# A nanobody against a SET domain-containing protein

An isoleucine in one of the target's loops gives this site a nonpolar focus, with arginines and glutamines close by. The target is a SET domain-containing protein from Actinomycetes, possibly a single domain of it, and the binder is a nanobody.

Target sequence: MRRRYAACAGFAGRRAYPAAMAIERQPSTIAGRGWFTTGGLARGEAVAVDVAALNHSCDPTLAWAADGERVVAFRDVDPGEELTLDYATGSTDPEMVVRCHCETYRCRQLVTGDDWRIPQVQRRYAGHLAPVVQRAVDATA

Starting nanobody: EVQLVESGGGLVQAGGSLRLSCVASGITSDLFPMAWYRQPPGNERDWVATIANSATAYADSVKGRFTVSRDNAKNTLYLQMNSLEPEDTATYYCWDLFNEIWGQGTLVTVSS

The two are predicted to dock like this:
């Protein structure tokens, strides 16, 4: 049994996580300005952010929650990373065409309102589609 | 099984033109993105152009010189390459996002 009563005198201070919901607006390498997390996020953690103000990424940091109303961290997100969404998960508008500048290895260069039809998009974002997109997927199943 | 076969590569002088074809055998949908990539000798594969529905996008290095298109009736993706430069020398591959497959490539050599 390794109990270190003497070592307890040297604790490194309190473990307090920064507010997990702290975000700030900064210039973006993707487009214009973006929202960034200051303290990072754990996968699945809900985020209070104006979804309409998020830049697109083909390797996004956020995704729709199962309730279709909130967004959650799609992976562990480091402090200082940009909060992004894959626009294909939120729109079926056939006139949507976005030139992607995310520069990630998953970049598909063009994002359109038909991207929800792509099997890889459906598989990757299962459980993470906005209601309008989920209904479109269900109607074609 | 879907297979992609590129053709149309060859040796061409700087300033010249080539048209590459990528024929898909099997069933593909014109709604899904298809793309051209290229791999210069000794380098990584670089994106060239993408077509999705009627929209197109191009790498800055080829914009204005290259045109991607497709003929859905023939299941064929095209890359028209004009004003070729020695830096365009590479093996050119087509990519089908829906089936997640690459073609075997066609070599383009641009001599100065």
């Amino acid at each position: 049994m390794r109990r270190r009563y003497a070592a307890c005198a040297g604790f490194a201070g309190r473990r307090a996580y920064p507010a997990a919901m702290a975000i700030e607006r900064q210039p973006s390498t993707i487009a214009g300005r973006g929202w960034f997390t200051t303290g990072g996020l754990a996968r699945g953690e809900a985020v209070a952010v104006d979804v309409a103000a998020l830049n697109h990424s083909c390797d996004p940091t956020l995704a729709w929650a199962a309730d279709g109303e909130r967004v959650v961290a799609f992976r562990d997100v480091d402090p200082g990373e940009e909060l992004t969404l894959d626009y294909a998960t939120g729109s079926t508008d056939p006139e949507m065409v976005v030139r992607c500048h995310c520069e990630t290895y998953r970049c598909r260069q063009l994002v359109t309102g038909d991207d929800w039809r792509i099997p890889q998009v459906q598989r990757r974002y299962a459980g993470h589609l906005a209601p309008v997109v989920q209904r479109a997927v269900d109607a074609t199943a | 099984e879907v297979q992609l076969v590129e053709s149309g590569g060859g040796l061409v002088q700087a300033g010249g033109s080539l048209r590459l074809s990528c024929v898909a055998s099997g069933i593909t949908s014109d709604l899904f993105p298809m793309a051209w990539y290229r791999q210069p000798p000794g380098n990584e594969r670089d994106w060239v152009a993408t077509i999705a529905n009627s929209a197109t996008a191009y790498a800055d290095s080829v914009k204005g010189r290259f045109t991607v298109s497709r003929d859905n009736a023939k299941n064929t993706l095209y890359l028209q390459m004009n004003s070729l430069e020695p830096e365009d020398t590479a093996t050119y591959y087509c990519w089908d996002l829906f089936n997640e497959i690459w073609g075997q490539g066609t070599l383009v050599t641009v001599s100065s």

All structures and binding effects described here are computed, not measured in a laboratory. Numbering runs sequentially along each chain and follows no antibody scheme.

At the start, all three binding loops (CDRs) meet the target. CDR1 lies against that isoleucine, Ile118; CDR2 covers the target's strand residues Val97, Arg99 and Leu110; and CDR3 reaches its helical residues Pro119, Gln120 and Arg123.

## Trial 1: Alanine in place of Thr50

The binder's Thr50, in CDR2, forms a hydrogen bond with the target's Gln109. The alanine variant is assessed here, and its predicted binding is far weaker than that of the starting design. No reliable binding arrangement emerges, so lost polar contact and packing are only possible causes. Threonine stays.

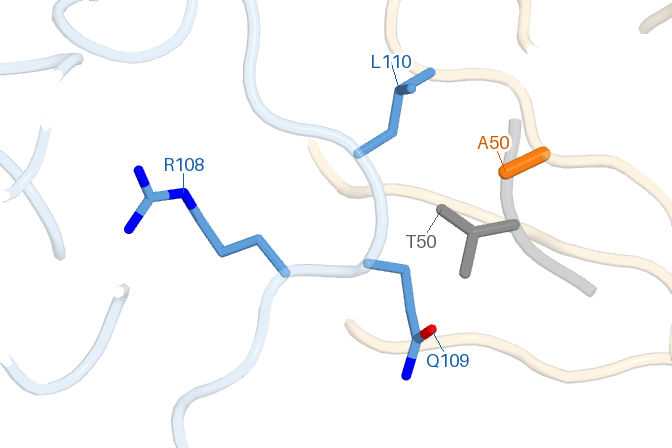
Alanine in place of Thr50, with the old side chain gray, the new one orange, and target residues Arg108, Gln109 and Leu110 blue. Throughout, dashed lines are the polar contacts of just the one model drawn; the description keeps to bonds found in a majority of the models.

## Trial 2: Asparagine in place of Phe98

In CDR3, Phe98 rests against the target's Pro119 while its backbone hydrogen-bonds to Gln120. The computed verdict on asparagine is essentially unchanged binding. Asn98 touches the target's Ile118 and Pro119 and bonds to the backbone of Gln120, perhaps offsetting polar links lost by the binder's Thr50, Leu97 and Glu100. The replacement is not kept.

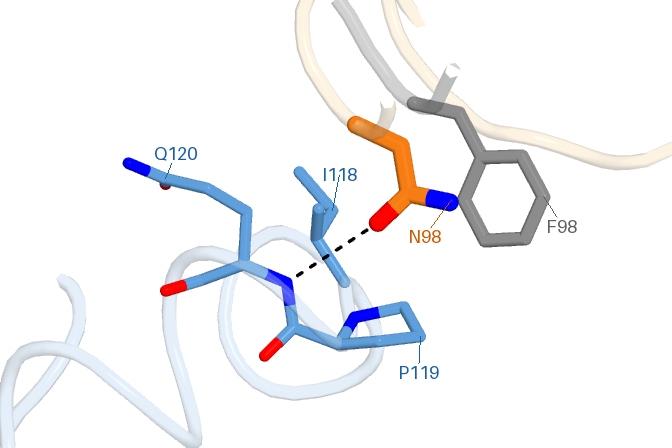
Asparagine in place of Phe98, with target residues Ile118, Pro119 and Gln120.

## Trial 3: Isoleucine in place of Thr50

Isoleucine is tried in place of Thr50, the binder's partner for target Gln109; modelled binding drops sharply. Again the nanobody cannot be placed with confidence. Since smaller and larger nonpolar side chains both fare badly, the position probably suits threonine's combination of size and polarity, and threonine remains.

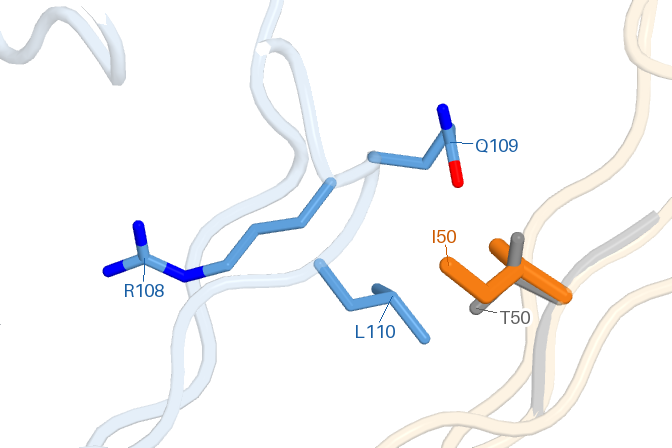
Isoleucine in place of Thr50, overlaid on the earlier design's pose, with target residues Arg108, Gln109 and Leu110.

## Trial 4: Tryptophan in place of Ala55

Ala55 of CDR2 sits against the target's Val97 and Leu110. The tryptophan variant's predicted affinity decreases. The nanobody shifts, the new ring lies on the target's Arg108 and Gln109, and the binder's Phe32 leaves target Arg117 and Ile118. The indole may be too large for the original arrangement, and it is set aside.

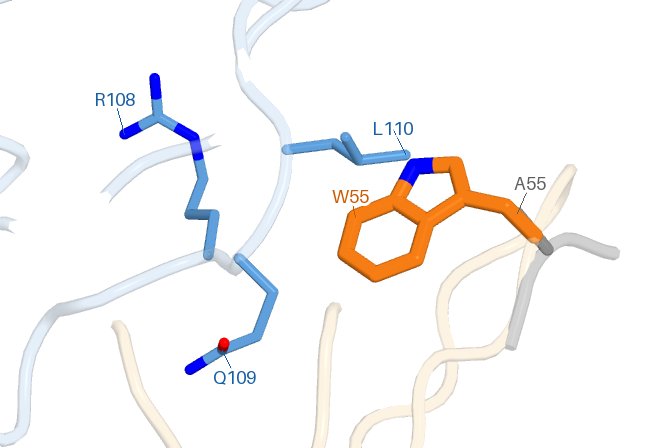
Tryptophan in place of Ala55, with the old binder overlaid on the new pose beside target residues Arg108, Gln109 and Leu110.

## Trial 5: Phenylalanine in place of Ala55

Phenylalanine now replaces the same alanine beside target Val97 and Leu110. The sequence containing it is predicted to bind more tightly. Phe55 contacts the target's Val97 and Thr112, and the binder's Phe98 gains packing, although its Phe32, Pro33 and Ala57 lose some. A single nonpolar ring plausibly covers strand surface that a methyl group cannot reach. This becomes the best design so far.

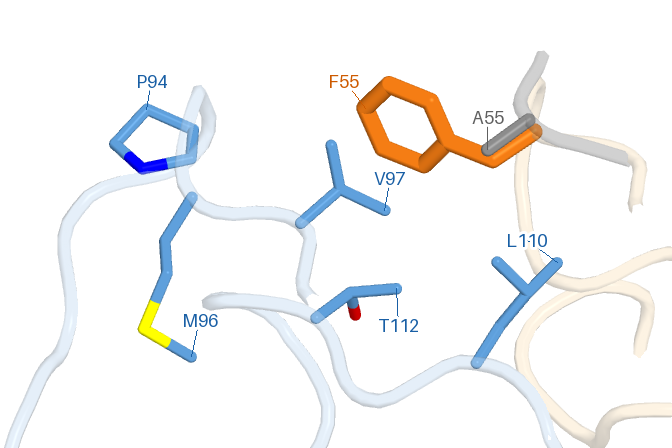
Phenylalanine in place of Ala55, with target residues including Val97, Leu110 and Thr112.

## Trial 6: Phenylalanine in place of Tyr58

Tyr58 of CDR2 only grazes the target's Arg99. When the phenylalanine variant is assessed, its computed binding is on par with that of the best design so far. The new ring is just as peripheral, suggesting that the hydroxyl contributes little. Tyrosine is retained.

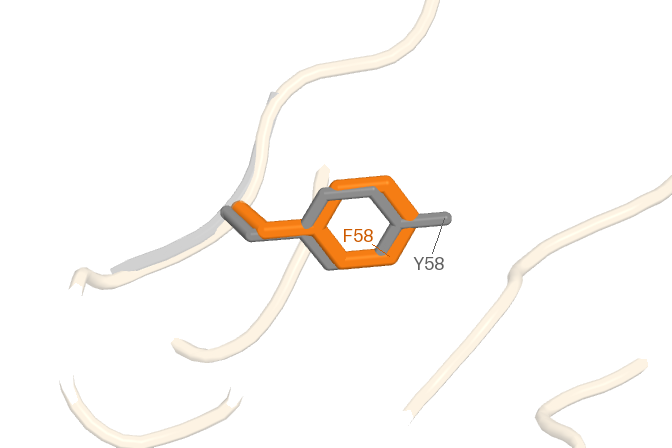
Phenylalanine in place of Tyr58, with no target residue near enough to be drawn.

## Trial 7: Isoleucine in place of Phe98

The binder's Phe98 now lies against the target's Arg108, Ile118, Gln120 and Val121. The predicted verdict on isoleucine is greatly reduced binding. The backbone bond to target Gln120 survives, but the ring's packing disappears, as does a hydrogen bond from the binder's Asn99 to Gln120. Because asparagine is tolerated in the starting design, isoleucine's branching near the backbone may matter more than the missing ring. Phe98 stays.

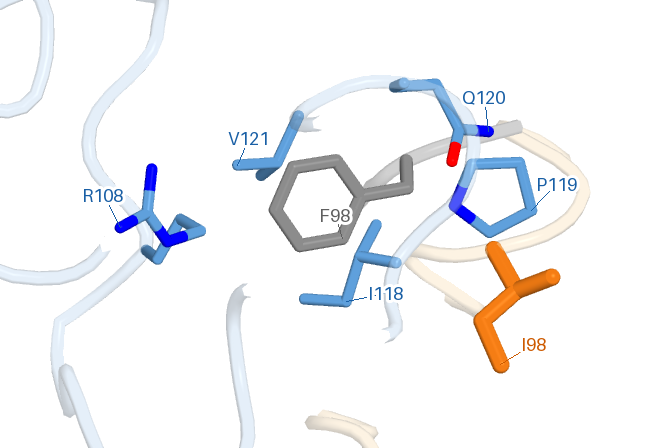
Isoleucine in place of Phe98, with target residues Arg108, Ile118, Pro119, Gln120 and Val121.

## Trial 8: Aspartate in place of Phe55

Aspartate is tried where the binder's Phe55 covers target Val97 and Thr112; binding falls, according to the model. Asp55 holds only Val97, and the binder's Ala52 parts from target Leu110. A carboxylate is probably costly to strip of water on this largely nonpolar patch, and a regained salt bridge from binder Glu100 to target Arg123 does not compensate. Phenylalanine remains.

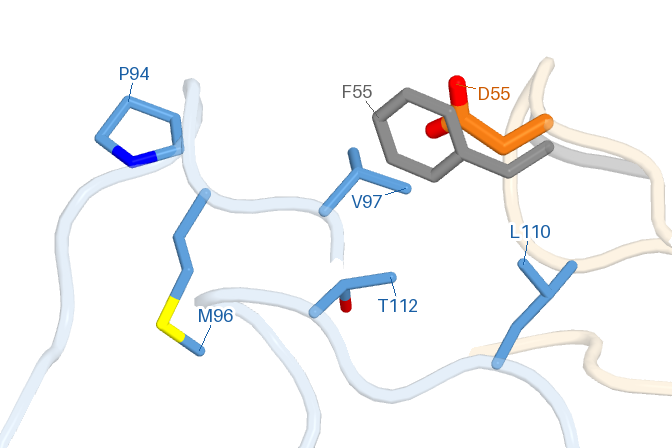
Aspartate in place of Phe55, with target residues including Val97, Leu110 and Thr112.

## Trial 9: Valine in place of Thr56

Thr56 of CDR2 makes only glancing contact with the target's Leu110. The valine variant's computed affinity is roughly maintained. Valine is equally marginal, which probably explains the indifference, although the binder's Pro33 regains contact with target Ile118. The replacement is not carried forward.

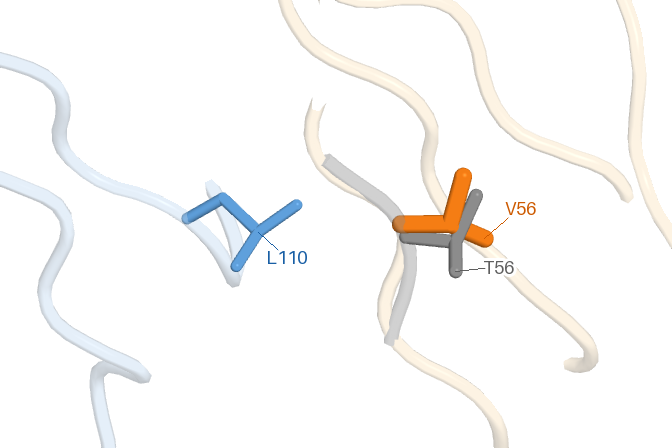
Valine in place of Thr56, with target residue Leu110.

## Trial 10: Lysine in place of Phe55

Lysine replaces the binder's ring over target Val97 and Thr112. The resulting sequence is expected to bind far more loosely. Lys55 keeps Val97 but not Thr112, and the binder's Ala52 and Asn99 lose contacts with the target. With both charges disfavored, the likely requirement is nonpolar coverage, and Phe55 stays.

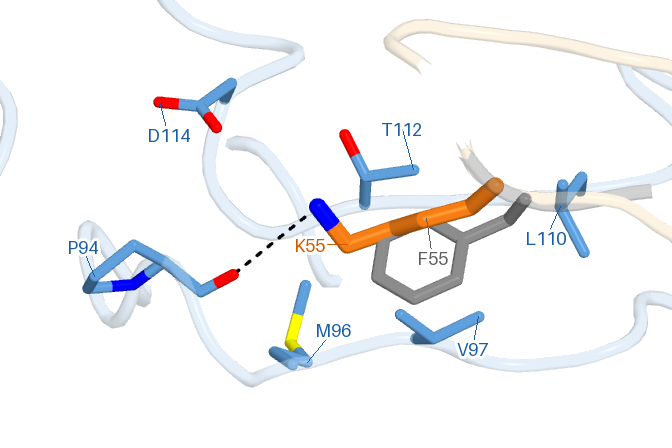
Lysine in place of Phe55, with target residues including Val97, Leu110, Thr112 and Asp114.

## Trial 11: Threonine in place of Phe98

The binder's Phe98 spans the target's Arg108, Ile118, Gln120 and Val121. Here the threonine variant is assessed, and its predicted binding is weaker than that of the best design so far. Thr98 keeps the backbone bond to target Gln120 but leans only on Pro119, while contacts elsewhere are both gained and lost. Threonine branches at the same carbon as isoleucine, which supports the idea that this shape fits poorly. It is not adopted.

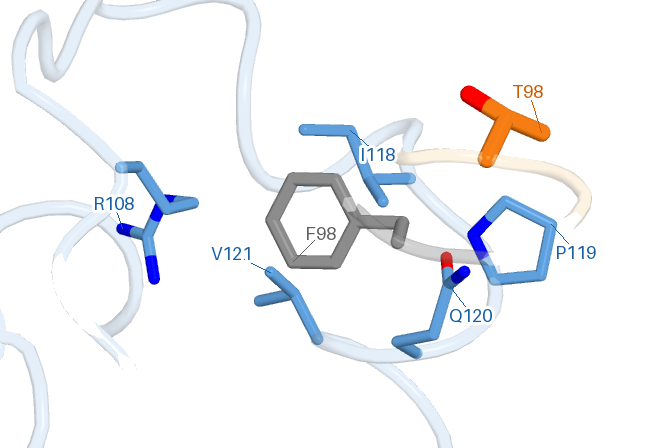
Threonine in place of Phe98, with target residues Arg108, Ile118, Pro119, Gln120 and Val121.

## Trial 12: Arginine in place of Pro33

Pro33 of CDR1 scarcely reaches the target's Ile118. The computed verdict on arginine is improved binding. Arg33 hydrogen-bonds to the backbone of the target's Arg108 and Leu110, and the binder's Asp30 gains a salt bridge with target Arg117. Arginine offers reach and hydrogen-bond donors that proline lacks, and these apparently outweigh the nearby like charge of Arg108. Arg33 joins Phe55 in the best design so far.

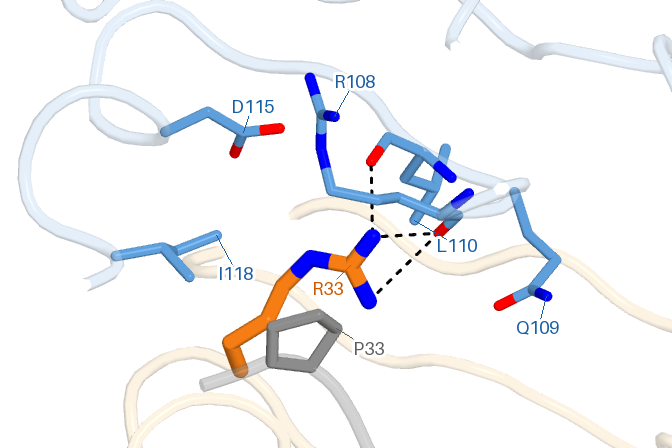
Arginine in place of Pro33, with target residues Arg108, Gln109, Leu110, Asp115 and Ile118.

## Trial 13: Aspartate in place of Tyr58

Aspartate is tried in place of the binder's Tyr58, at the fringe of target Arg99; modelled binding holds about steady. Asp58 hydrogen-bonds to that arginine through its own backbone, so the side chain again seems to matter little. Tyrosine stays.

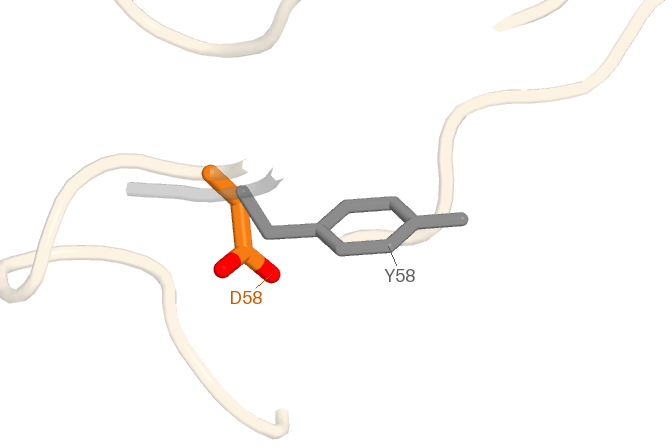
Aspartate in place of Tyr58, with no target residue close enough to appear.

## Trial 14: Tyrosine in place of Phe55

This replacement adds a hydroxyl to the binder's ring on target Val97 and Thr112. The tyrosine variant's predicted affinity decreases. Tyr55 contacts the target's Val97 and Leu110, but no longer Thr112. The hydroxyl may displace the ring or be awkward to bury, though the contacts do not settle this. Phenylalanine is kept.

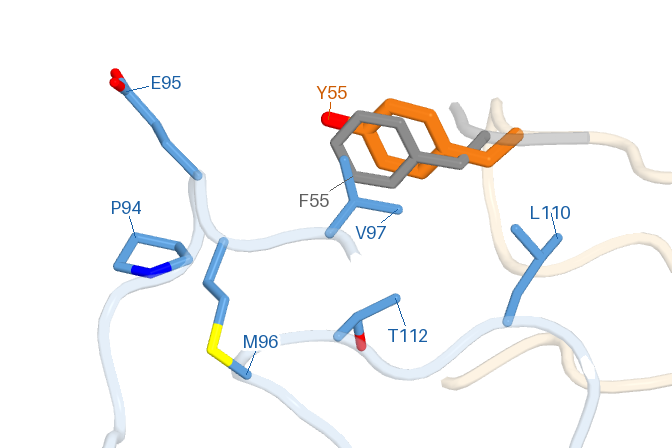
Tyrosine in place of Phe55, with target residues including Glu95, Val97, Leu110 and Thr112.

## Trial 15: Tyrosine in place of Leu97

The binder's Leu97, in CDR3, touches the target's Arg108 and Ile118, and its backbone bonds to Gln120. The sequence containing tyrosine is predicted to bind more tightly. Tyr97 rests on target Ile118, which the binder's Arg33 now also touches, and binder Tyr58 gains a backbone bond to target Arg99. Better enclosure of Ile118 is a possible reason, but the contacts are not decisive, since others disappear, including the bond from binder Thr50 to target Gln109. Tyr97 is carried forward with Arg33 and Phe55.

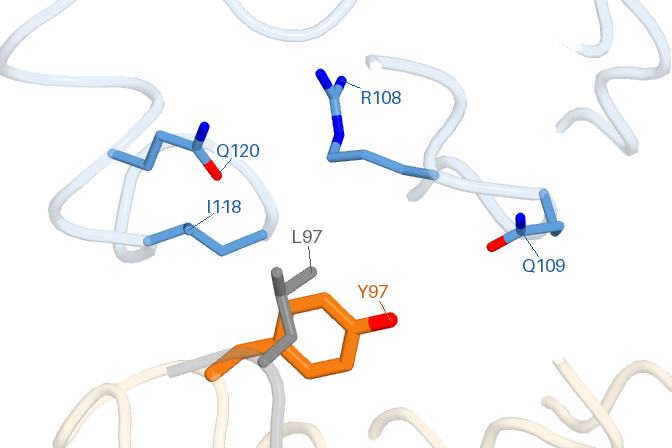
Tyrosine in place of Leu97, with target residues Arg108, Gln109, Ile118 and Gln120.

## Trial 16: Isoleucine in place of Ala57

Ala57 of CDR2 lies against the target's Leu110. On assessment, the isoleucine variant's computed binding is far weaker than that of the best design so far. Ile57 reaches both Arg99 and Leu110 of the target, but the binder's Trp47 loses the former, and its Thr50 and Phe55 lose the latter. The added bulk seems to wedge these neighbors away, so alanine remains.

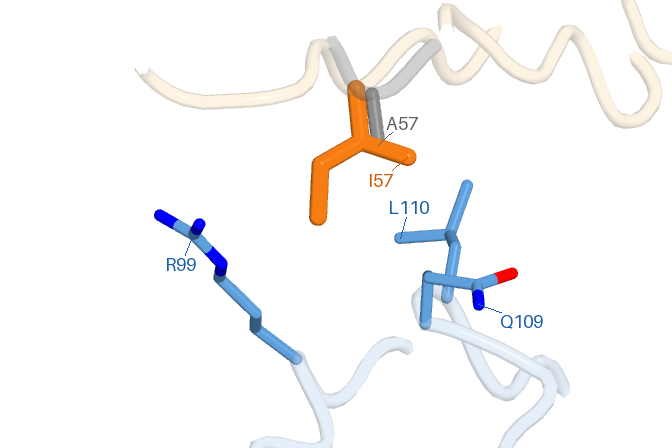
Isoleucine in place of Ala57, with target residues Arg99, Gln109 and Leu110.

## Trial 17: Leucine in place of Phe32

Phe32 of CDR1 spreads across the target's Asp114, Arg117 and Ile118. The predicted verdict on leucine is greatly reduced binding. Leu32 finds no lasting contact, and the salt bridge from binder Asp30 to target Arg117 is lost. Leucine probably lacks the reach and flat face that this surface needs, and Phe32 stays.

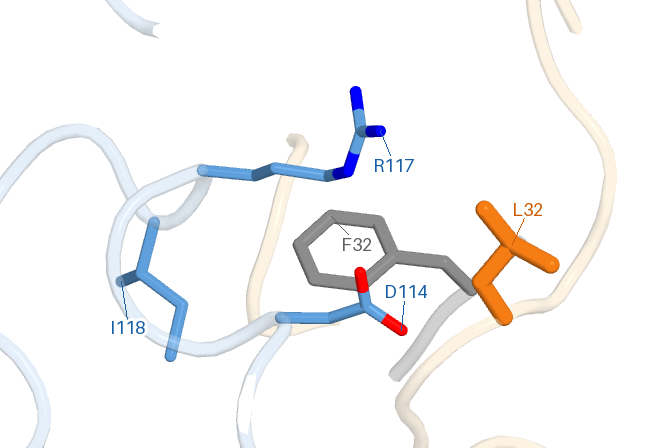
Leucine in place of Phe32, with target residues Asp114, Arg117 and Ile118.

## The final design

The best design overall has arginine in place of Pro33, phenylalanine in place of Ala55 and tyrosine in place of Leu97. Its predicted binding is far stronger than that of the starting nanobody, and its interface is modelled with confidence.

Final sequence: EVQLVESGGGLVQAGGSLRLSCVASGITSDLFRMAWYRQPPGNERDWVATIANSFTAYADSVKGRFTVSRDNAKNTLYLQMNSLEPEDTATYYCWDYFNEIWGQGTLVTVSS

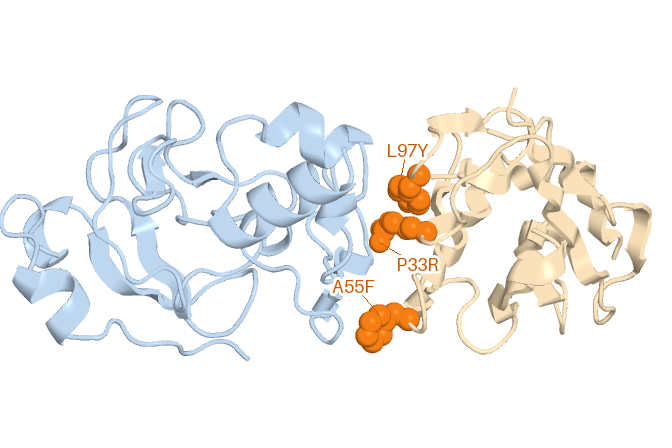
The final complex, with the target pale blue, the binder pale orange and the side chains that differ from the start as orange spheres.

## What this target wants from a binder

Around the target's Ile118, the predictions favor aromatic rings at binder positions 32 and 97, with arginine at 33. In the final complex that arginine bonds to the target's backbone and pairs with its Asp115. The binder's Asp30 and Glu100 form salt bridges with target Arg117 and Arg123, respectively, though neither is tested by replacement.

Over the target's Val97, Leu110 and Thr112, the predictions favor phenylalanine at binder position 55, accompanied by compact residues: threonine at 50 and alanine at 57. Phenylalanine suits binder position 98, where asparagine is also tolerated in the starting design. The peripheral binder positions 56 and 58 are indifferent to the replacements tried.

On the binder, the predictions disfavor charge, a ring hydroxyl or an indole at 55, alanine or isoleucine at 50, isoleucine's bulk at 57, branching next to the backbone at 98, and leucine at 32.